The target is the endoribonuclease YbeY from an unclassified Lachnospiraceae bacterium.

Target sequence: MVVIEENVEFKTDFDKQKIAEDVVKSILLKEGCPFDCEVDILITDSEEVKEYNKEYRDIDKTTDVLSFPNLEWEAPADFESINVEDLEMSVNPETELTILGEICLNKDRIISQAEEYGHSIKREYAFLIAHSMLHLLGYDHIKEDEAKVMEEKQAAYLEELGIKR
Starting binder sequence: SKSEAFLRAVLKLASEESRDRVFDALENGSVDEAVEAMVEAYVEVLRKRRHKIYDTEDAVIGGPGPFEGMRKRRFTNFARRYVEERRAQ

Computed backbone of the complex, before any changes:
């Protein structure tokens, strides 16, 4: 289940909800998630992302996406090692779904990066969601080998969904 | 239920002072007072939880970010149902 809130208008020629659901569902299935999940998405702009980055990360600049995992991971997608209390605290009490985490998307950077990279806004939107989903599942990209794993998975997931440039 | 396990986890992680306010309000307060006490306890717990926050370049440990409001609204709705159901029995 994906919940989308838009703090700013983000006009698209595609169904934002459907694309997000397709990406999230595909990744959860492929990574072997054993429980029913919710992912919460906030769509905003460069100014607001800069404010969040400053407030929550002490970095005074904007970025394209912020990912807020709700679970503590011992290793990427290691669902069996999740602390029970951490899992219990991750429940949406209204739906009983596990909130995997939250994604904050910068619509300005989606638009500008799609143009820069020469692919559709739909493709960039899906790419940033896929990238964030891997972070919500405990994948990291600080080390070079970890970054390669994430890049390969992101590309494979988008290819499988038929989301092309 | 998972919602009951969630509530128990919230109360377990809250300070003793916050737990005492919740239980007192559940026994002696109005519905609104009980909901408020529960929400205050939840927000306290939410702000204590720290995880990595990622962008496309790096990670920094921080709190729930801009999603505190959404979580608070969900918990408030749940808390109101919980109190009302408890008092209807």
């Amino acid at each position: 289940m994906v919940v989308i809130e838009e703090n700013v208008e983000f006009k698209t020629d595609f169904d934002k909800q459907k694309i997000a659901e397709d990406v999230v569902k595909s990744i959860l299935l492929k990574e072997g998630c054993p429980f029913d999940c919710e992912v919460d998405i906030l769509i905003t702009d460069s100014e607001e992302v800069k404010e969040y980055n400053k407030e929550y990360r002490d970095i005074d600049k904007t970025t394209d996406v912020l990912s807020f995992p709700n679970l503590e991971w011992e290793a990427p997608a290691d669902f069996e090692s999740i602390n029970v209390e951490d899992l219990e605290m991750s429940v949406n009490p209204e739906t009983e779904l596990t909130i995997l985490g939250e994604i904050c998307l910068n619509k300005d950077r989606i638009i500008s990066q799609a143009e820069e990279y020469g692919h559709s806004i739909k493709r960039e939107y899906a790419f940033l969601i896929a990238h964030s989903m891997l972070h919500l599942l405990g994948y990291d990209h600080i080390k070079e080998d970890e970054a390669k794993v994430m890049e390969e998975k992101q590309a494979a997931y988008l290819e499988e969904l038929g989301i092309k440039r | 239920s998972k919602s009951e396990a969630f509530l128990r986890a919230v109360l377990k992680l809250a300070s003793e002072e916050s737990r005492d306010r919740v239980f007192d309000a559940l026994e002696n307060g109005s519905v609104d007072e009980a909901v408020e006490a529960m929400v205050e306890a939840y927000v306290e717990v939410l702000r204590k939880r720290r995880h990595k926050i990622y962008d496309t370049e790096d990670a920094v440990i921080g709190g729930p970010g801009p999603f505190e409001g959404m979580r608070k609204r969900r918990f408030t709705n749940f808390a109101r149902r919980y109190v009302e159901e408890r008092r209807a029995q």

Every structure here is modelled, and every change in binding is inferred from how a structure-prediction model scores that variant's interface; none of it is measured.

Take the starting binder as the working design, the one to compare against until something replaces it. Its F67, on the fourth helix, lies against L42, F68 and E102 of the target. Should I expect F67→L to leave binding to the target intact, or change it?

Prediction: Leave it intact. The two rank about level, so the working design stays as it is. L67 is modelled against the target's D40, L42 and E102, and its backbone hydrogen-bonds to E102. A likely reason is that leucine, though it lacks the ring, is still greasy enough to cover L42.

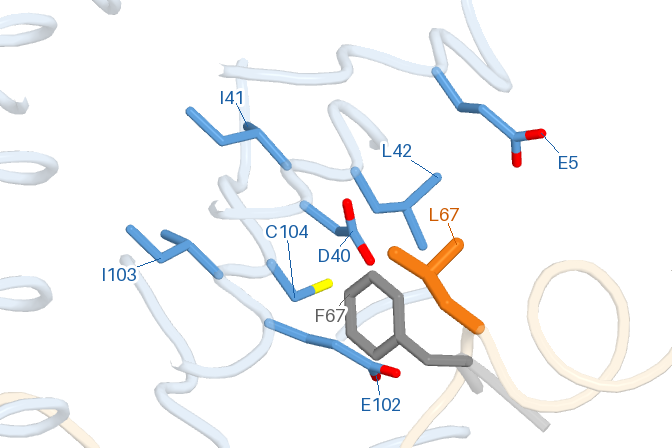
Close-up of F67→L, with the old side chain in gray, the new one in orange and target residues including D40, L42 and E102 in blue. These views use one predicted model apiece and draw its polar contacts as dashes; the description keeps to bonds found in a majority of the models.

The next design changes H51, on the binder's first strand, where the histidine rests on the target's N70 and E72. Should H51→Y be considered a gain-of-binding variant?

Prediction: No, binding is neutral, and the working design is unchanged. Y51 makes only glancing contact with P69 and N70 of the target. The histidine's contacts probably contribute little here, so loosening them costs little.

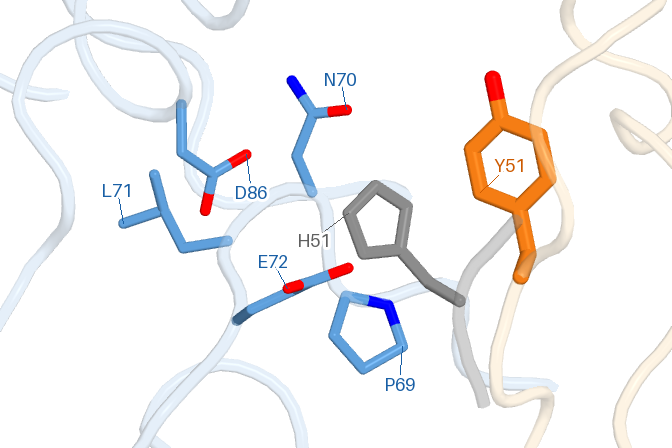
Close-up of H51→Y beside the target's P69, N70 and E72.

Now three replacements arrive together. On the binder's first helix, F6 packs against the target's M89, V91 and P93. In a loop, D55 forms a salt bridge with R57, touches T63 and hydrogen-bonds through its backbone to H141. On the fourth helix, F78 covers P93. True or false: F6→Y + D55→E + F78→D would boost the binder's affinity for the target.

Prediction: False; affinity goes down, and by a large margin. The working design is kept. The model finds no placement it trusts for this variant, so there are no reliable new contacts to explain the fall. One suspicion is that a hydroxyl and a charge sit badly where two purely greasy rings had been, but the three replacements can't be told apart.

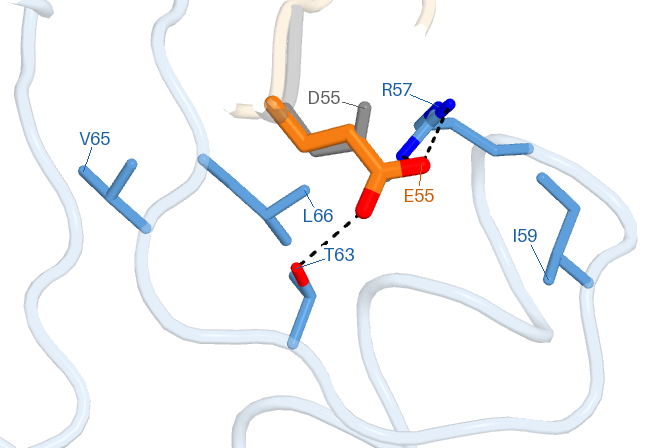
Close-up of D55→E near the target's R57 and T63.

In the working design, K2 at the start of the first helix packs on the target's V91 and E96, and its backbone hydrogen-bonds to E96. F67 still covers L42, F68 and E102, and F78 still covers P93. Is it true, as my colleague thinks, that the K2→R + F67→Y + F78→N variant binds the target more poorly than the working design? I would value your opinion.

Prediction: Yes, your colleague is right, and the drop is large, so nothing is carried forward. R2 keeps its neighbours and adds a side-chain hydrogen bond to the backbone of E96. N78 stays on P93. Y67 holds F68 and E102 but lets go of L42, while nearby S3 loses its backbone hydrogen bond to E96. Added polarity at 67 and 78 may be the trouble, though the trio doesn't show which matters.

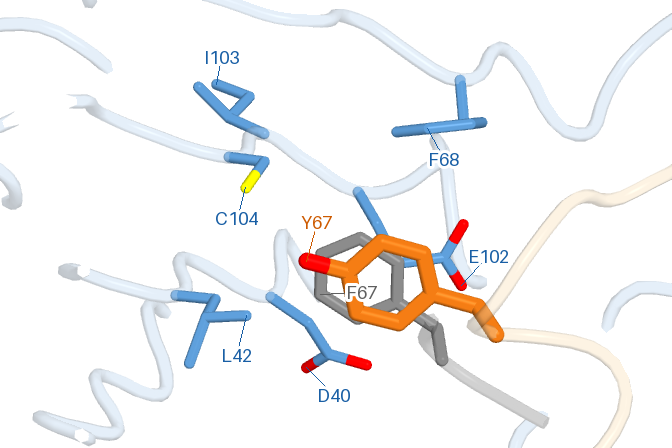
Close-up of F67→Y beside the target's L42, F68 and E102.

R73, on the fourth helix, does little more than graze the target's E5. Relative to the working design, would R73→T be expected to raise or lower binding to the target?

Prediction: Neither; it would likely leave binding unchanged, and the working design stands. T73 makes no lasting contact with the target. The arginine probably had too little hold on E5 for its charge to be missed.

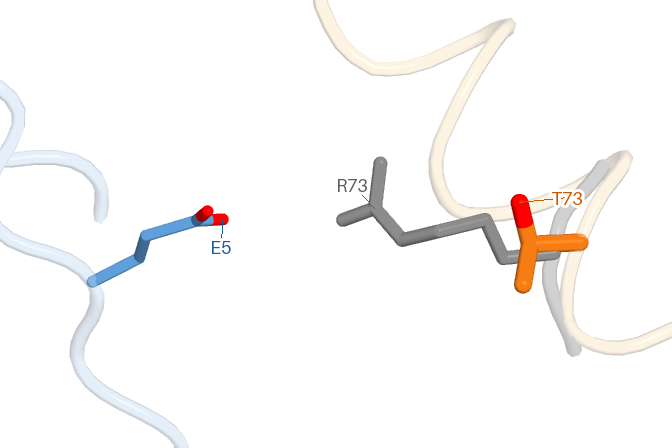
Close-up of R73→T near the target's E5.

On the first helix, the binder's L13 packs against E85 and M89 of the target. Should I expect L13→F to leave binding to the target intact, or change it?

Prediction: Leave it intact; the working design stays. F13 keeps M89 and gives up E85. This swaps one greasy side chain for another, which probably suits a methionine neighbour about equally well.

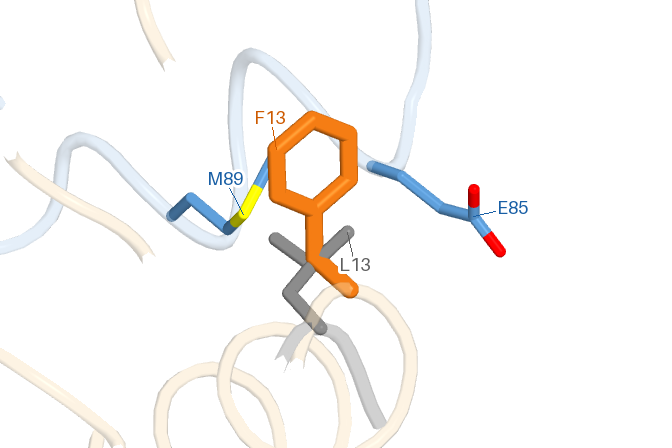
Close-up of L13→F against the target's E85 and M89.

Another design combines three replacements. K2 has the V91 and E96 contacts already described, R73 grazes E5, and R81, toward the end of the fourth helix, forms a salt bridge with the target's E94. Should K2→R + R73→I + R81→H be considered a gain-of-binding variant?

Prediction: No, binding is neutral, and the working design is retained. R2 keeps the old contacts and adds side-chain hydrogen bonds to T98 and to the backbone of E96. Neither I73 nor H81 holds on to the target. The extra bonds at R2 may offset the lost salt bridge at 81, but the combination can't prove it.

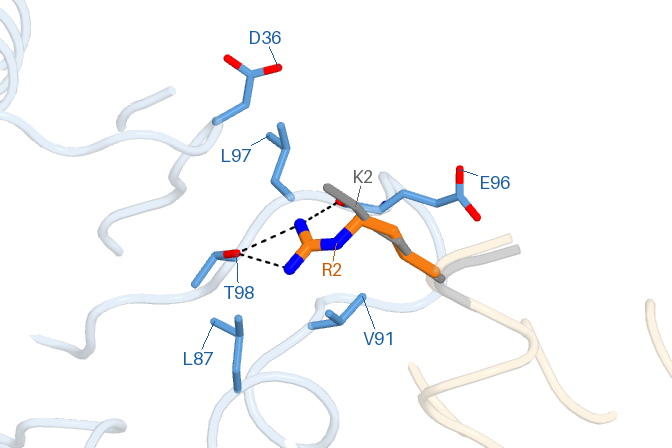
Close-up of K2→R near the target's V91, E96 and T98.

Three arginines on the fourth helix change next. R71 hydrogen-bonds to the target's N70 and forms a salt bridge with E102. R74 forms salt bridges with E38 and D40 and packs on N92 and E94. R81 pairs with E94. True or false: R71→A + R74→W + R81→D would boost the binder's affinity for the target.

Prediction: False; affinity goes down sharply, and the working design is kept. W74 spreads over N92, P93, E94 and I99, but A71 and D81 make no steady contact. The likely reason is charge: three positive side chains facing acidic target residues are gone, and one has become negative. How much each contributes stays open.

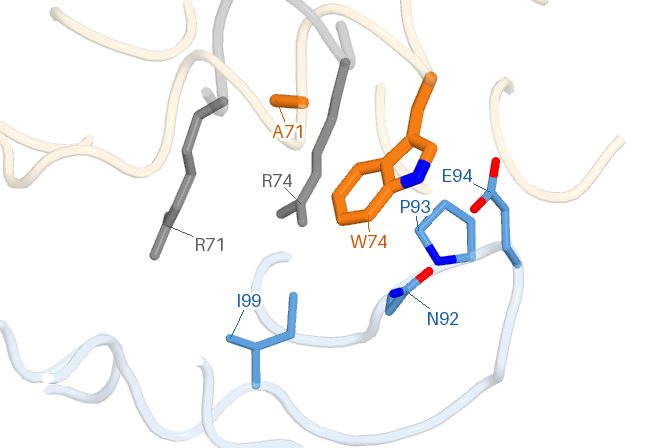
Close-up of R74→W and R71→A, with the old binder laid onto the new pose, near the target's N92, P93, E94 and I99.

R81 now changes alone, with its salt bridge to E94 of the target at stake. Is it true, as my colleague thinks, that the R81→Q variant binds the target more poorly than the working design? I would value your opinion.

Prediction: No, binding is comparable, so the working design remains. Q81 makes no steady contact with the target. That suggests the salt bridge to E94 adds little by itself, perhaps because it sits at the edge of the contact area.

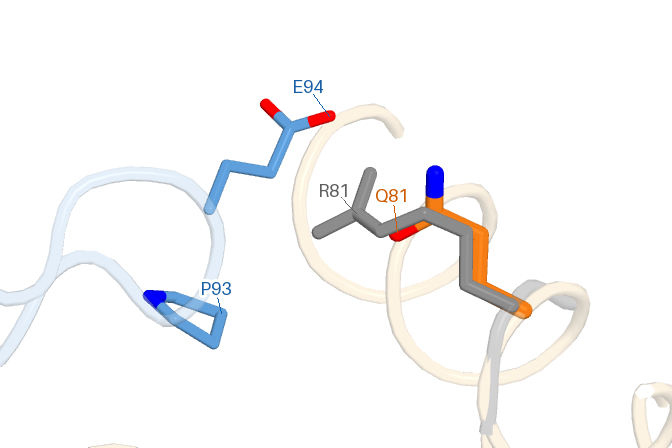
Close-up of R81→Q near the target's P93 and E94.

D55 comes up again, this time by itself. In the working design it pairs with the target's R57, touches T63 and hydrogen-bonds through its backbone to H141. Relative to the working design, would D55→S be expected to raise or lower binding to the target?

Prediction: Raise it, most likely, and by a clear step. This variant becomes the working design. S55 keeps T63 and the backbone hydrogen bond to H141 but gives up the salt bridge with R57, so the contacts alone don't explain the gain. One guess is that losing a negative charge eases repulsion from the target's nearby D64.

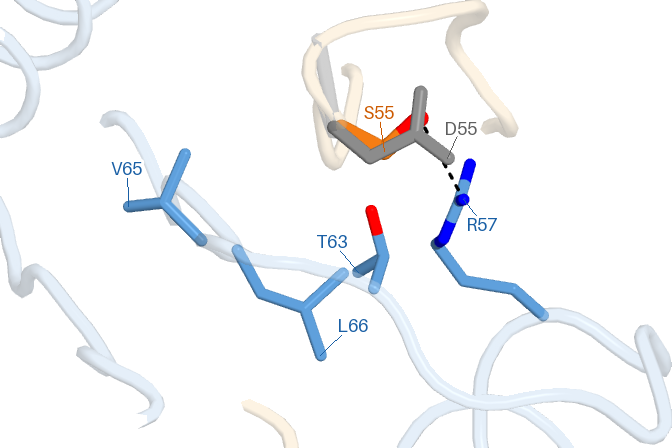
Close-up of D55→S near the target's R57 and T63.

In this new working design, the side chain of H51 hydrogen-bonds to the backbone of the target's P69 and packs on N70 and E72. Should I expect H51→R to leave binding to the target intact, or change it?

Prediction: Change it, for the better, again by a clear step. The working design now carries R51 as well as S55. R51 hydrogen-bonds to N70 and to the backbone of F68 and P69, packs on F68, and forms a salt bridge with E102. A positive charge probably suits this acidic stretch of the target better than histidine does.

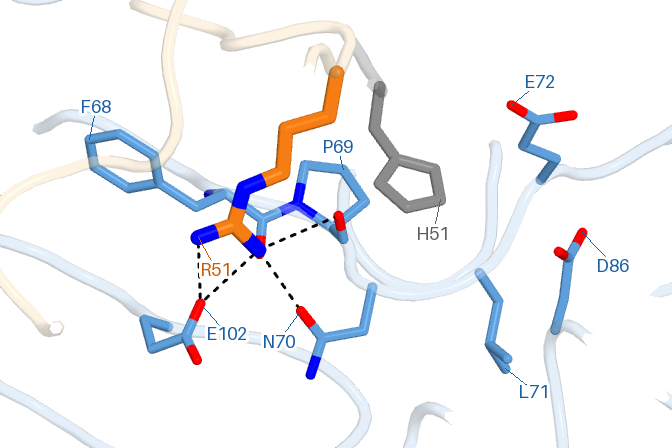
Close-up of H51→R among the target's F68, P69, N70 and E102.

Three more replacements come as a set. F6 packs on the target's M89, V91 and P93. V60, on the second strand, rests on R57. M70, on the fourth helix, lies against E5 and D40. Should F6→L + V60→T + M70→R be considered a gain-of-binding variant?

Prediction: Yes, it gains binding, plainly, and all three replacements join the working design. L6 keeps M89 and P93 but leaves V91. T60 stays on R57 and adds a hydrogen bond to it. R70 forms salt bridges with both E5 and D40. Putting a positive charge beside two acids is a likely help, but no variant isolates it from the other two changes.

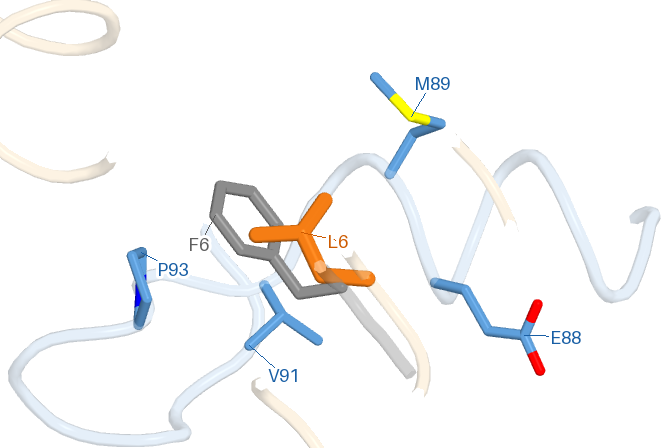
Close-up of F6→L against the target's M89, V91 and P93.

S3, on the first helix, hydrogen-bonds through its side chain to E96 and to the backbone of P93, packs on P93, and bonds to E96 through its own backbone too. L6 covers the target's M89 and P93, and N77 on the fourth helix hydrogen-bonds to E94. True or false: S3→H + L6→D + N77→D would boost the binder's affinity for the target.

Prediction: False; affinity goes down by a large margin. The working design is unchanged. H3 keeps P93 but loses both bonds to E96, D6 only skims its old neighbours, and D77 sits close to the like-charged E94. Negative charges beside greasy M89 and acidic E94 are a likely cause, with the shares unknown.

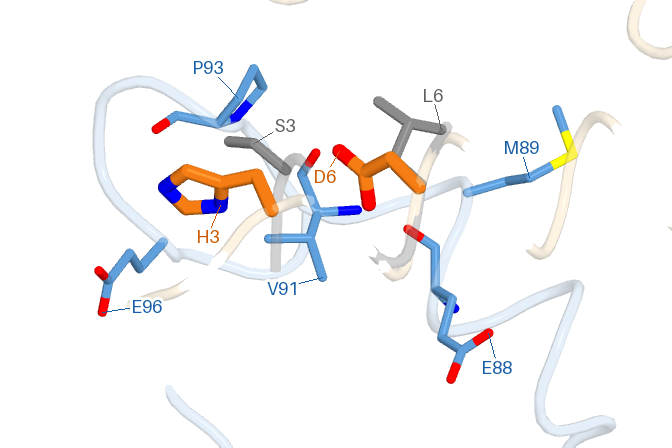
Close-up of S3→H and L6→D near the target's M89, P93 and E96.

In a loop, the binder's D58 forms a salt bridge with R57 of the target. Is it true, as my colleague thinks, that the D58→V variant binds the target more poorly than the working design? I would value your opinion.

Prediction: Yes, your colleague is right; the loss is plain, and the working design stays. V58 reaches R57 only through a backbone hydrogen bond, and neighbouring E57 loses its salt bridge with K61. Valine has no charge to offer the target's arginine, which probably accounts for the drop.

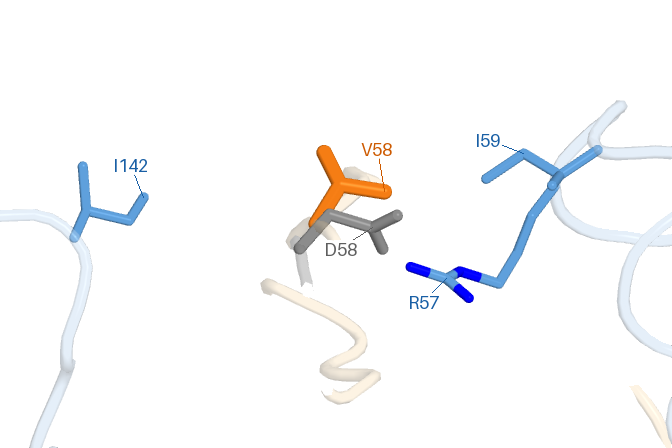
Close-up of D58→V beside the target's R57.

The next design touches both ends of the binder. K2 packs on V91 and E96 and bonds to E96 through its backbone. F67 now covers the target's L42, F68, E102 and C104. R71 hydrogen-bonds to N70 and pairs with E102. Relative to the working design, would K2→A + F67→N + R71→Q be expected to raise or lower binding to the target?

Prediction: Lower it, most likely, and plainly, so none of the three is kept. A2 still touches V91 and E96 but loses the backbone bond. N67 holds only E102, partly through its backbone, and Q71 makes no steady contact. Losing greasy cover at 67 and a positive charge at 71 both look costly, but they can't be separated here.

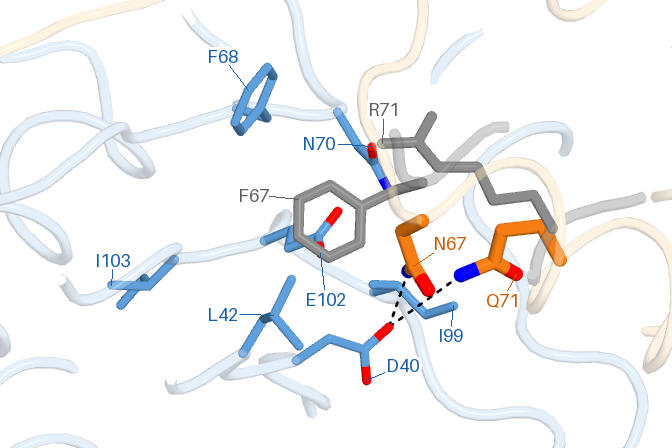
Close-up of F67→N and R71→Q near the target's L42, F68, N70 and E102.

Y54, on the first strand, pairs backbone to backbone with S67 of the target, while its side chain lies among P69, H135, D140 and H141. Should I expect Y54→D to leave binding to the target intact, or change it?

Prediction: Change it, for the worse, and plainly. The working design is kept. D54 has no steady contact with the target, and R51 loses its salt bridge with D86. Aspartate lacks the broad ring that covered these residues, and its negative charge is a poor match for D140.

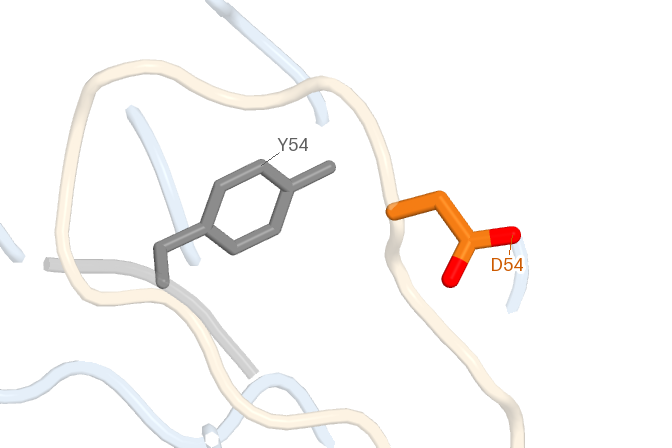
Close-up of Y54→D, with the old binder laid onto the new pose and no target residue close enough to be drawn.

S3 still bonds to E96 and the backbone of P93. R51 now hydrogen-bonds to the backbone of N70, packs on L71 and E72, and forms a salt bridge with D86. G63, in a loop, merely brushes F68. Should S3→Y + R51→E + G63→P be considered a gain-of-binding variant?

Prediction: No, it loses binding, heavily, and the working design stays. Y3 keeps its side-chain bonds but not the backbone one. P63 gains contacts with Y52, Y56 and R57, yet E51 has no steady contact and the whole binder shifts on the target. Reversing the charge at 51, near E72 and D86, is a likely contributor, though not one proven alone.

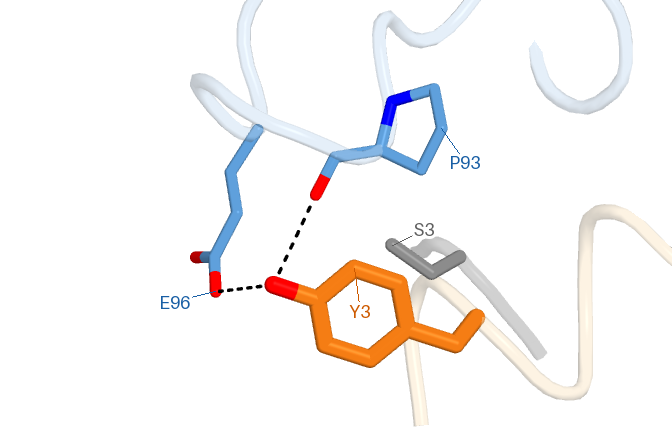
Close-up of S3→Y near the target's P93 and E96.

R74 forms salt bridges with the target's E38 and D40 and packs on N92, P93 and E94. True or false: R74→F would boost the binder's affinity for the target.

Prediction: False; affinity stays level, and the working design is not replaced. F74 packs on N92, P93, E94 and I99, while neighbouring R70 picks up a salt bridge with E38. The ring's added contact probably makes up for the lost charge.

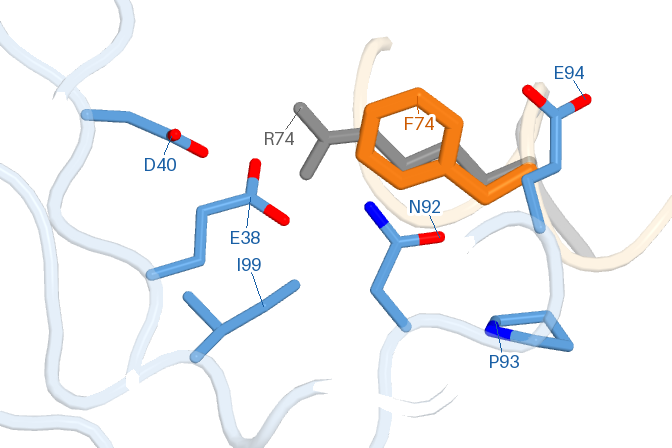
Close-up of R74→F among the target's E38, D40, N92, P93, E94 and I99.

The best design overall is therefore the working design carrying D55→S, H51→R, F6→L, V60→T and M70→R. It is predicted to bind far more strongly than the starting binder, and its modelled interface is a confident one.

Final binder sequence: SKSEALLRAVLKLASEESRDRVFDALENGSVDEAVEAMVEAYVEVLRKRRRKIYSTEDATIGGPGPFEGRRKRRFTNFARRYVEERRAQ

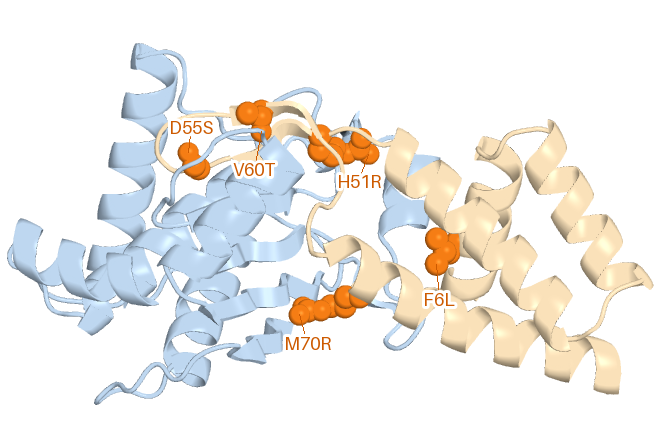
The whole final complex, with the target in pale blue, the binder in pale orange and the side chains that differ from the start shown as orange spheres.

What does this target want from a binder? The predictions favor greasy side chains where the first helix meets M89 and P93: leucine or phenylalanine at 6 and 13. Position 67, facing L42 and F68, accepts phenylalanine or leucine, while tyrosine and asparagine appear only in combinations that lose. Phenylalanine at 78 is the safe choice over P93, again judged only from combinations.

Around these patches the target is rich in acids, and the predictions favor positive charge facing them. Arginine at 51 is the clearest case, tested alone. Arginine at 70 arrives in a winning set, and arginine at 71 is missing from two losing ones. At 74, either arginine or a phenylalanine that spreads over N92, P93 and I99 will do.

The target's R57 calls for the opposite charge, and aspartate at 58 supplies it. Yet serine outdoes aspartate at 55, so an available salt bridge is no guarantee of a gain. Tyrosine at 54 should stay, and serine at 3 is best left to its bonds with P93 and E96.

Some positions are forgiving: 73 tolerates threonine, and 81 tolerates glutamine. What to avoid is new negative charge near M89, E94 or D140, and polar replacements in the greasy patches. Where replacements were tested only together, these remain leanings rather than rules.